# Designing a minibinder for a Chitinimonas thermonuclease family protein

The starting design is a 64-residue helical minibinder that sits against a thermonuclease family protein from Chitinimonas, mainly through its first and third helices.

Target sequence: MRLAPLLLRLLTTRSWVGRLTALAALTIACWMAWQDQQAPGSVDGQALSGRVTKVADGDTLEVMLADGSTLKVRLAYVDAPESAQPDGTVAGLMLAKQVLGRQVLLDLQGQDKYGRSVAEVRLGEVDIGLAQVQAGHAWHYEQYARGKQAALAYGRYQAAQLMARQQGSGLWGRAGAQAPWDYRQQQRAR

Starting design: MSNKEYRKIFITALSISTGMSKEELEEAYKEFVEKTKEGDEIEDNDEYVAYLFDFMTYVIEKLQ

Co-folded model of the target and the binder:
Amino acid sequence: MRLAPLLLRLLTTRSWVGRLTALAALTIACWMAWQDQQAPGSVDGQALSGRVTKVADGDTLEVMLADGSTLKVRLAYVDAPESAQPDGTVAGLMLAKQVLGRQVLLDLQGQDKYGRSVAEVRLGEVDIGLAQVQAGHAWHYEQYARGKQAALAYGRYQAAQLMARQQGSGLWGRAGAQAPWDYRQQQRAR
Amino acid sequence: MSNKEYRKIFITALSISTGMSKEELEEAYKEFVEKTKEGDEIEDNDEYVAYLFDFMTYVIEKLQ
């Protein structure tokens, strides 16, 4: 478990409620990580490595593998604003700034109904989906994540989103932020 | 670890972090269970711990 991002958030938050939230999440995460170290086992998916060749939006990218083939990758457990939504363009630009042209590790979770590979993506030690949530460039996609995302990771994403909301980061800097799944449902119901 | 043990860990951590008593947090948990219509029926440990993180969010948002 990485503690430094939570400690930095705790030290930089302006709300005492945000500090208490970060402290509670950190305490719980530390306790659970300590228990995990005492028990054998870890959860690994299919791991691949490749270079990011395109970022389509704030949660979708293309990765070229060593064999020259290309995967269209959807970040697991997060949902970025649609390009037509406020902050959708910024979410895509910030993801591209972070990963475009770089070597990443993919932990494949499966495929979605559009044929994209759903994956957790790491740049070195940095969990990219978590980084998008921390910066307010994506939502934690809780309904999909419940029952699929490891409980400790679920907690980290929840805490990151709550802290981003408290700090007004990214999409949280405007009132009345609309989740992308609600936006998509609204567009279908027109 | 059992779901009851996870719940006790979360309530203890919330009590330390927020200053709410464990009794107040137990009442808040009952309210959360009633509101969500879940909790006691979740048997999978990982899913229950995710539910406890949702409870944590509920408590923190109530304090605002």

Binder helix 1 lies along a largely hydrophobic helix near the target's N terminus, touching A24, I28, W31 and M32. Binder helix 3 contacts that same helix and a more polar surface that includes target R146, Y154, Q158 and R165.

All structures and outcomes here are model predictions, and experiments could show something different. Each variant is built on and compared with the baseline, meaning the best design so far. Changes always name binder residues.

## 1. L14F + I60V

Against the starting design, L14F + I60V is predicted to win on binding by a wide margin. In helix 1, L14 only grazes target A24, whereas F14 rests against target T21. In helix 3, V60 keeps the isoleucine's contacts with target T21 and L162 and adds G18.

Nearby packing also adjusts: binder I9 moves from target W31 to I28, and binder F10 gains target A25. A larger ring and a smaller branched side chain may together let the helices seat better, but their contributions cannot be separated. Both changes enter the baseline.

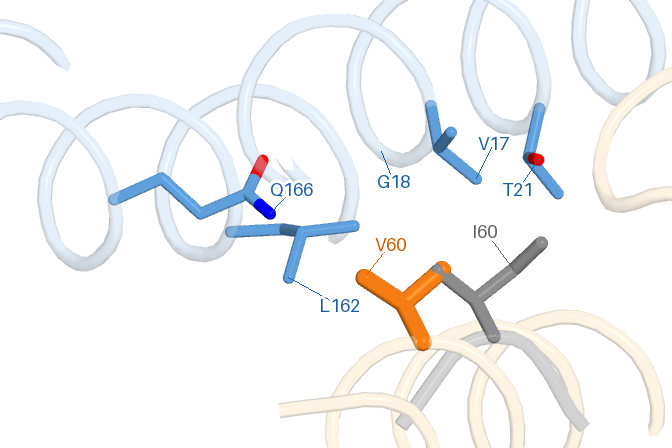
I60V near target G18, T21 and L162, with the old side chain in gray, the new one in orange and target residues in blue. Dashes in these pictures mark polar contacts in a single prediction; the description keeps to bonds found in a majority of the models.

## 2. V49I

In the V49I variant, predicted recognition of the target is far poorer than in the baseline. V49, in helix 3, fits against target M32 and A151. With isoleucine, the model cannot place the binder reliably. The chemistry is nearly the same, which suggests there is little room for an extra carbon. V49 stays.

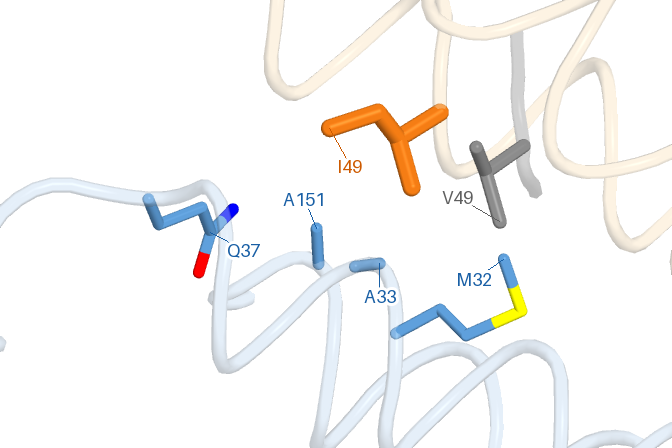
V49I with target M32, A33, Q37 and A151.

## 3. D54R

For D54R, computed target affinity is much lower than the baseline's. D54, in the middle of helix 3, forms a salt bridge with target R146 and hydrogen bonds with Y154 and Q158, although it also lies near the negative E142. The variant has no dependable bound arrangement. Arginine could in principle pair with E142, but it would face R146 with a like charge and probably disrupt the aspartate's network. D54 stays.

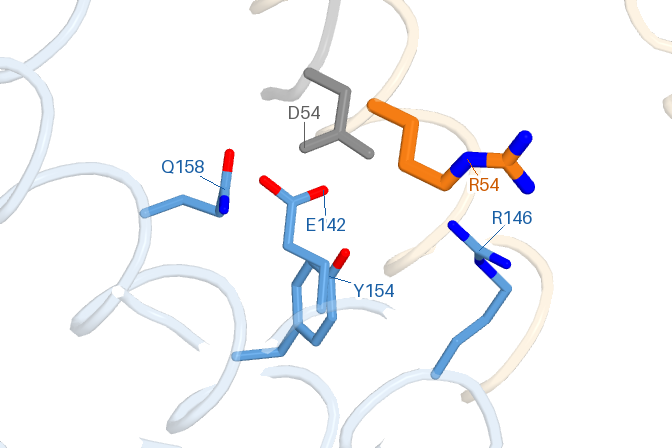
D54R with target E142, R146, Y154 and Q158.

## 4. F53V

With F53V, the binder is expected to hold the target far more loosely. In the baseline, this helix 3 ring sits between target helices, touching A25, L26 and A29 on one side and Y154, G155 and Q158 on the other. Valine is probably too short to span that space, and no convincing complex emerges. F53 is retained.

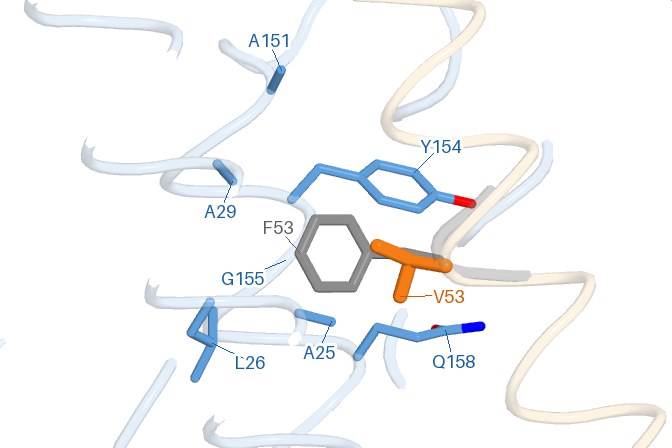
F53V laid onto the earlier design's pose, with target A25, L26, A29, Y154, G155 and Q158.

## 5. F53Y

The F53Y variant, modelled with the target, appears to be a much weaker binder. Tyrosine keeps the ring but adds a hydroxyl among the small and nonpolar side chains around F53, and the binder's placement again becomes uncertain. Taken with F53V, this suggests a site that needs a full ring yet cannot accommodate a longer, polar tip. The baseline is unchanged.

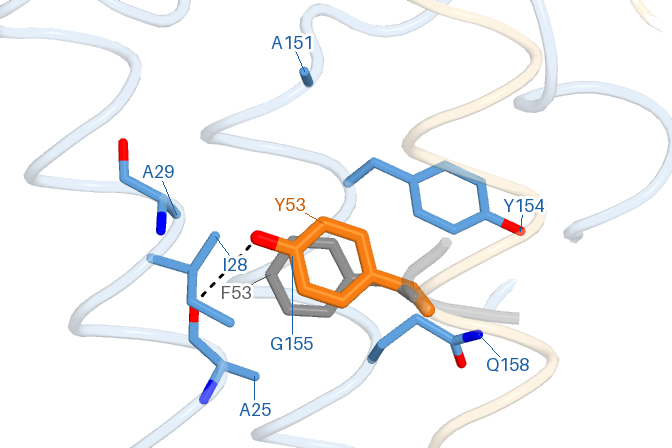
F53Y with target A25, I28, A29, Y154, G155 and Q158.

## 6. T57I

Against the baseline, T57I is predicted to lose heavily on binding. T57, in helix 3, hydrogen-bonds to target Q158. Isoleucine touches Q158 and L162 but cannot make that bond, and binder M1 also loses contact with target W31. The added packing apparently does not compensate for removing the glutamine's polar partner. T57 stays.

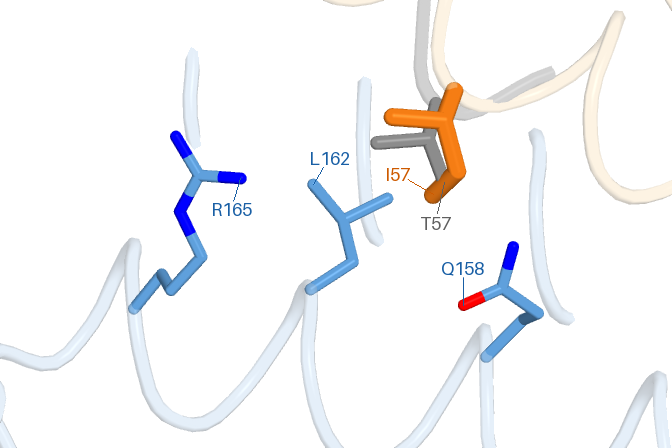
T57I with target Q158, L162 and R165.

## 7. Y6K

In the Y6K variant, modelled recognition of the target falls far below the baseline's. Y6, early in helix 1, lies against target M32 and hydrogen-bonds to D36. Lysine might seem a good partner for that aspartate, yet it yields no reliable complex. A flexible, charged chain is probably a poor substitute for a ring against methionine. Y6 is kept.

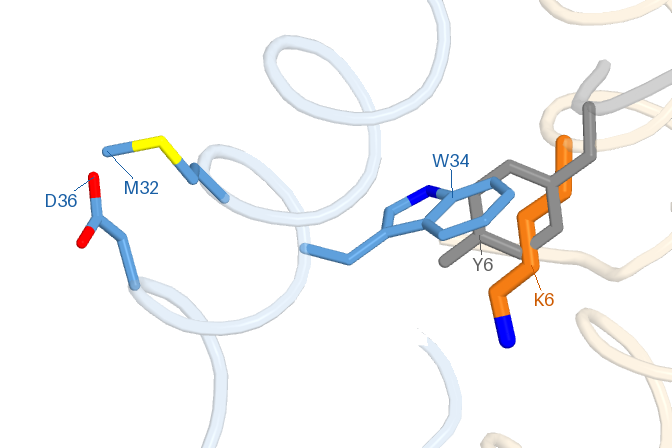
Y6K with target M32, W34 and D36.

## 8. D54S

For D54S, predicted affinity is far below that of the baseline. Serine removes the like-charge pairing with target E142, but it has no charge for R146 and less reach toward Y154 and Q158. The model finds no settled position for the binder. Since a small neutral residue fares badly, as arginine does, the carboxylate itself seems to matter. D54 stays.

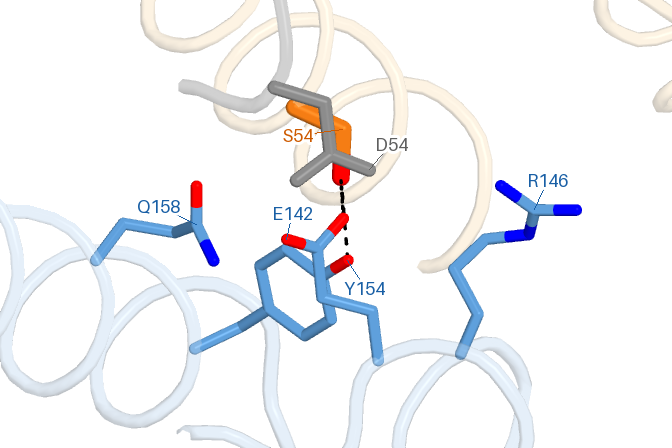
D54S with target E142, R146, Y154 and Q158.

## 9. Y6L + A50S

With Y6L + A50S, the binder is expected to grip the target much more loosely. Leucine gives up the ring against target M32 and the hydrogen bond to D36, while serine adds a hydroxyl where helix 3 meets target Y154. The resulting arrangement is too uncertain to show new contacts, and this variant alone cannot assign the loss to either change. The pair is set aside.

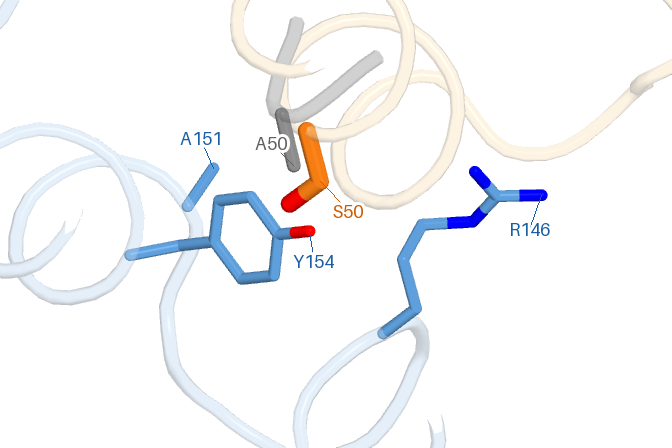
A50S with target R146, A151 and Y154.

## 10. E61D

The E61D variant, modelled in complex with the target, appears to be a stronger binder. Near the end of helix 3, both glutamate and aspartate form a salt bridge with target R165, so the contacts do not explain the gain. Possibly the shorter side chain gives up less flexibility on pairing. D61 joins the baseline.

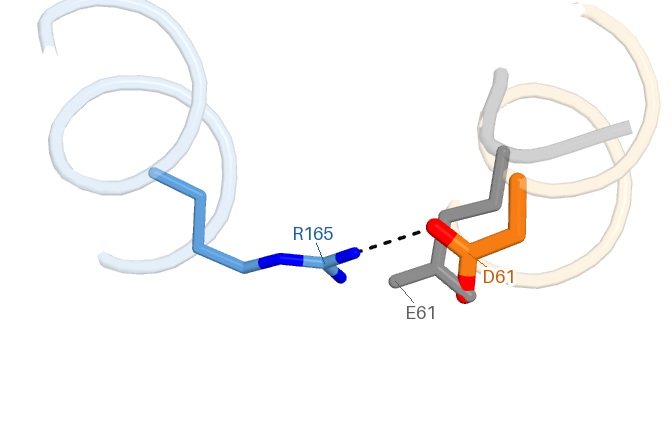
E61D with target R165.

## 11. T18V

Against the baseline, T18V is predicted to lose badly on binding. Binder T18, in helix 1, touches target V17. Valine has nearly the same shape and would seem to suit that neighbor, yet the complex is no longer well defined. The contact offers no explanation, though the threonine hydroxyl may support the binder's own structure. T18 stays.

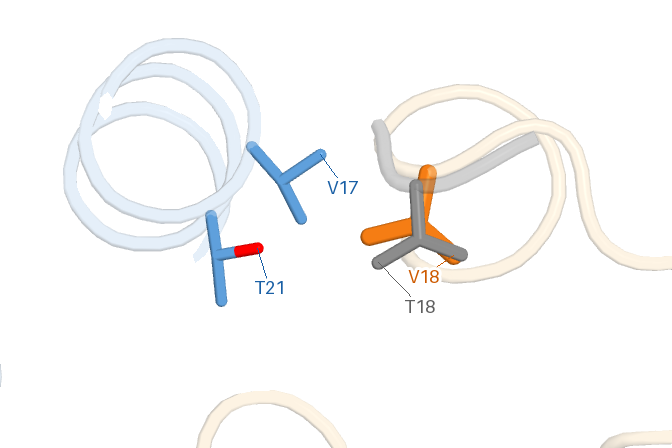
T18V with target V17 and T21.

## 12. Y6V

In the Y6V variant, computed recognition of the target is much poorer. In the current baseline, Y6 lies against target M32 without the earlier bond to D36. Valine leaves the binder with no trustworthy placement. All the replacements tried here lack an aromatic ring, which suggests that broad contact with methionine matters more than hydrophobicity alone. Y6 remains.

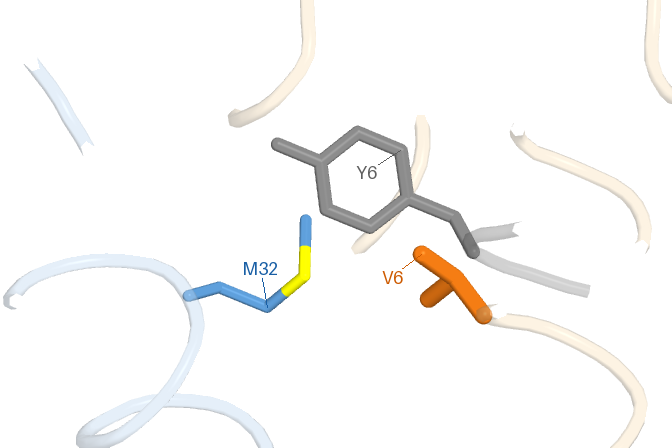
Y6V with target M32.

## 13. S17Y + D54T

For S17Y + D54T, predicted affinity is far lower than the baseline's. Binder S17, in helix 1, nestles against target L20 and T21 and hydrogen-bonds to T21. Tyrosine brings much more bulk to that spot, while threonine at 54 removes the charge facing target R146. No reliable complex forms in the model. The earlier changes at 54 suggest D54T could be enough, so the effect of S17Y is unresolved. Neither is kept.

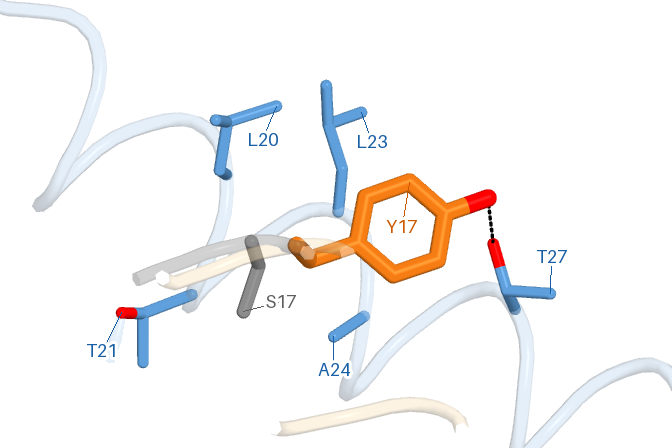
S17Y with target L20, T21, L23, A24 and T27.

## 14. A50S + L63Y

With A50S + L63Y, the binder is expected to hold the target more tightly. S50 touches target Y154 just as alanine does. At the end of helix 3, L63 has a backbone hydrogen bond with target R14, whereas Y63 makes no lasting target contact. Elsewhere, binder D46 gains target M32 and comes near the like-charged D36, binder E47 gains target G147, and binder M56 loses target Q158 and L162.

Helix 3 may be settling slightly differently, but the contacts do not show which change helps. Serine at 50 is tolerated here, pointing to Y6L as the likelier problem in variant 9. Both changes enter the baseline.

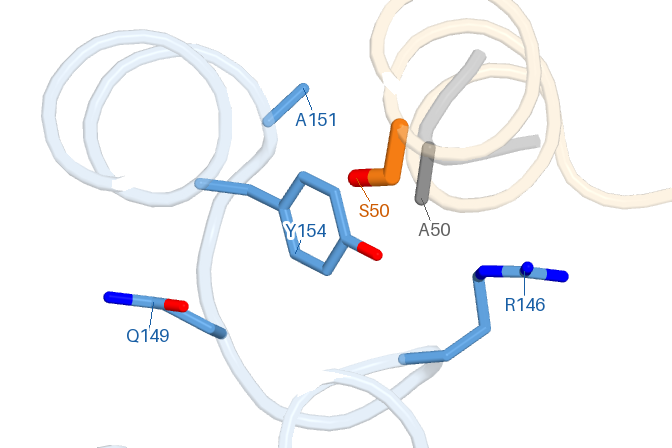
A50S with target R146, Q149, A151 and Y154.

## 15. M1N + F14N

The M1N + F14N variant, modelled with the target, looks like a much weaker binder. Binder M1 rests on target W31, and binder F14 now covers target T21 and A25. N1 has no persistent contact, N14 only brushes T21, and neighboring packing rearranges. Small polar amides probably cannot replace these nonpolar surfaces, though each change's share is unknown. Neither is carried forward.

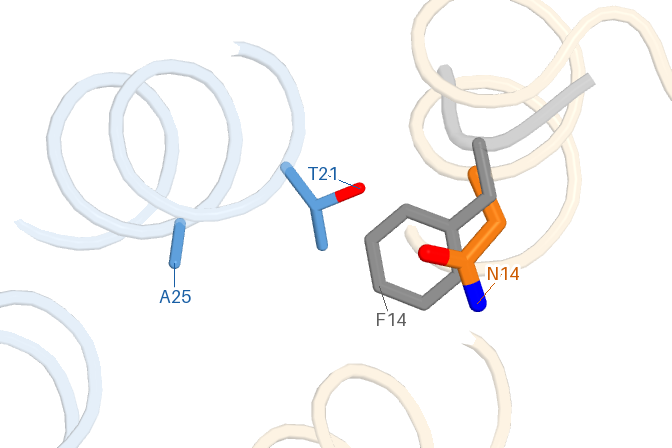
F14N with target T21 and A25.

## 16. V60N

Against the baseline, V60N is predicted to lose on binding by a large margin. Asparagine keeps contact with target T21 and L162 and even hydrogen-bonds to T21, but loses G18. Binder Y6, I9 and F10 also lose contacts with target M32, I28 and A25, respectively. The site seems to prefer a nonpolar fit, and the new bond may come at the expense of helix 1 packing. V60 stays.

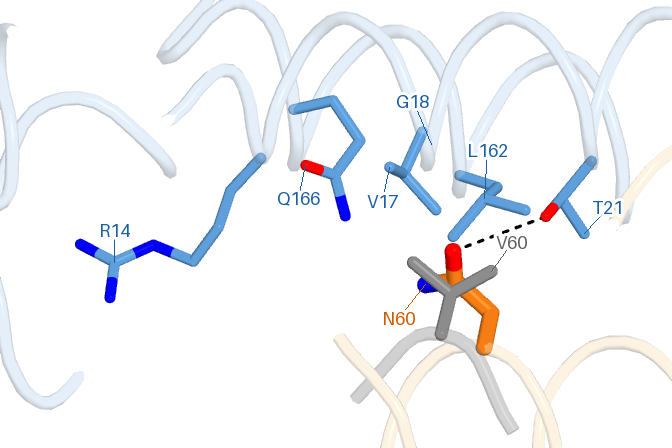
V60N with target V17, G18, T21, L162 and Q166.

## 17. D46S

In the D46S variant, predicted recognition of the target is far poorer. D46, early in helix 3, touches target M32 and A151 and hydrogen-bonds to the A151 backbone. Serine retains only a glancing contact with A151. Losing that anchor apparently outweighs any relief of repulsion from target D36. D46 is retained.

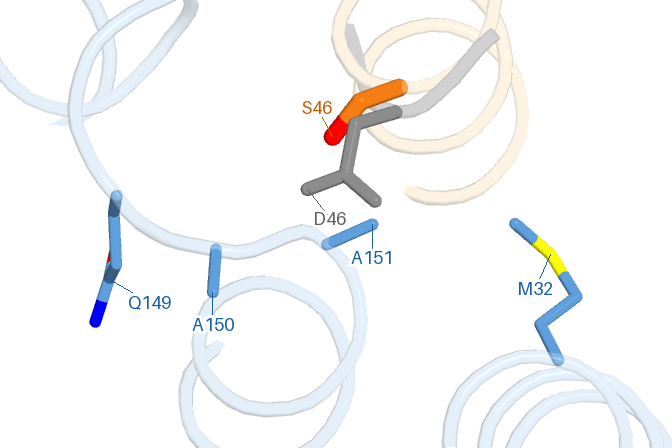
D46S with target M32, Q149, A150 and A151.

## 18. S17H

For S17H, computed affinity is much lower than the baseline's. Histidine touches target T21 and A25 but loses the serine's hydrogen bond to T21 and its contact with L20. The binder shifts, and its Y6, I9 and F10 lose target contacts. A bulky ring probably keeps helix 1 from seating closely, a reading that also fits the variant containing S17Y. S17 stays.

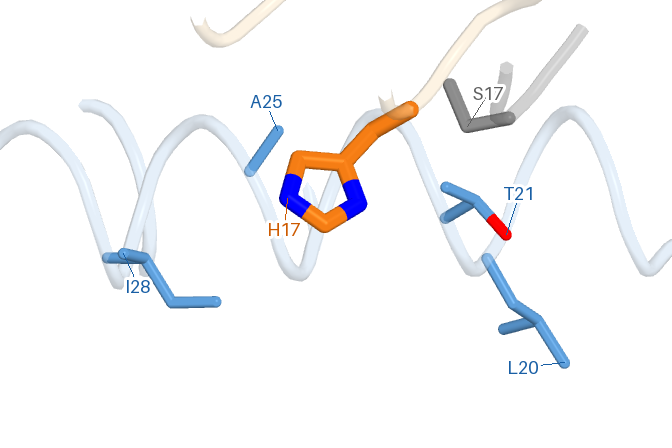
S17H with target L20, T21, A25 and I28.

## The best design and what the target wants

The best design is variant 14, which carries L14F + A50S + I60V + E61D + L63Y. Its interface is modelled with confidence, and it is predicted to bind far better than the starting design.

Final sequence: MSNKEYRKIFITAFSISTGMSKEELEEAYKEFVEKTKEGDEIEDNDEYVSYLFDFMTYVVDKYQ

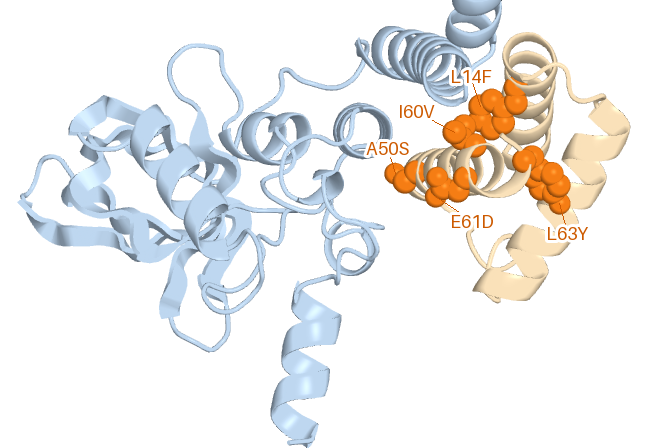
The whole final complex, with the target in pale blue, the binder in pale orange and side chains that differ from the start as orange spheres.

The predictions favor a closely fitted nonpolar core on binder helix 3: phenylalanine at 53 between the target helices, valine at 49 against target M32 and A151, and valine at 60 against target G18, T21 and L162. On helix 1, they favor tyrosine at 6 over target M32, a small serine at 17 bonded to target T21, and threonine at 18. Phenylalanine at 14 also appears suitable, though it, S50 and Y63 are tested only alongside other changes.

On the polar side, the predictions favor aspartate at binder 54 for target R146, Y154 and Q158, aspartate at 46 for the target A151 backbone, threonine at 57 for target Q158, and aspartate at 61 for target R165.

They argue against added bulk at binder 17 or 49, a smaller side chain or an added hydroxyl at 53, loss of the ring at 6, and a polar amide at 60. They also disfavor giving up the hydrogen bond at 57 for more packing, or removing the aspartates at 46 and 54 merely because a like charge lies nearby.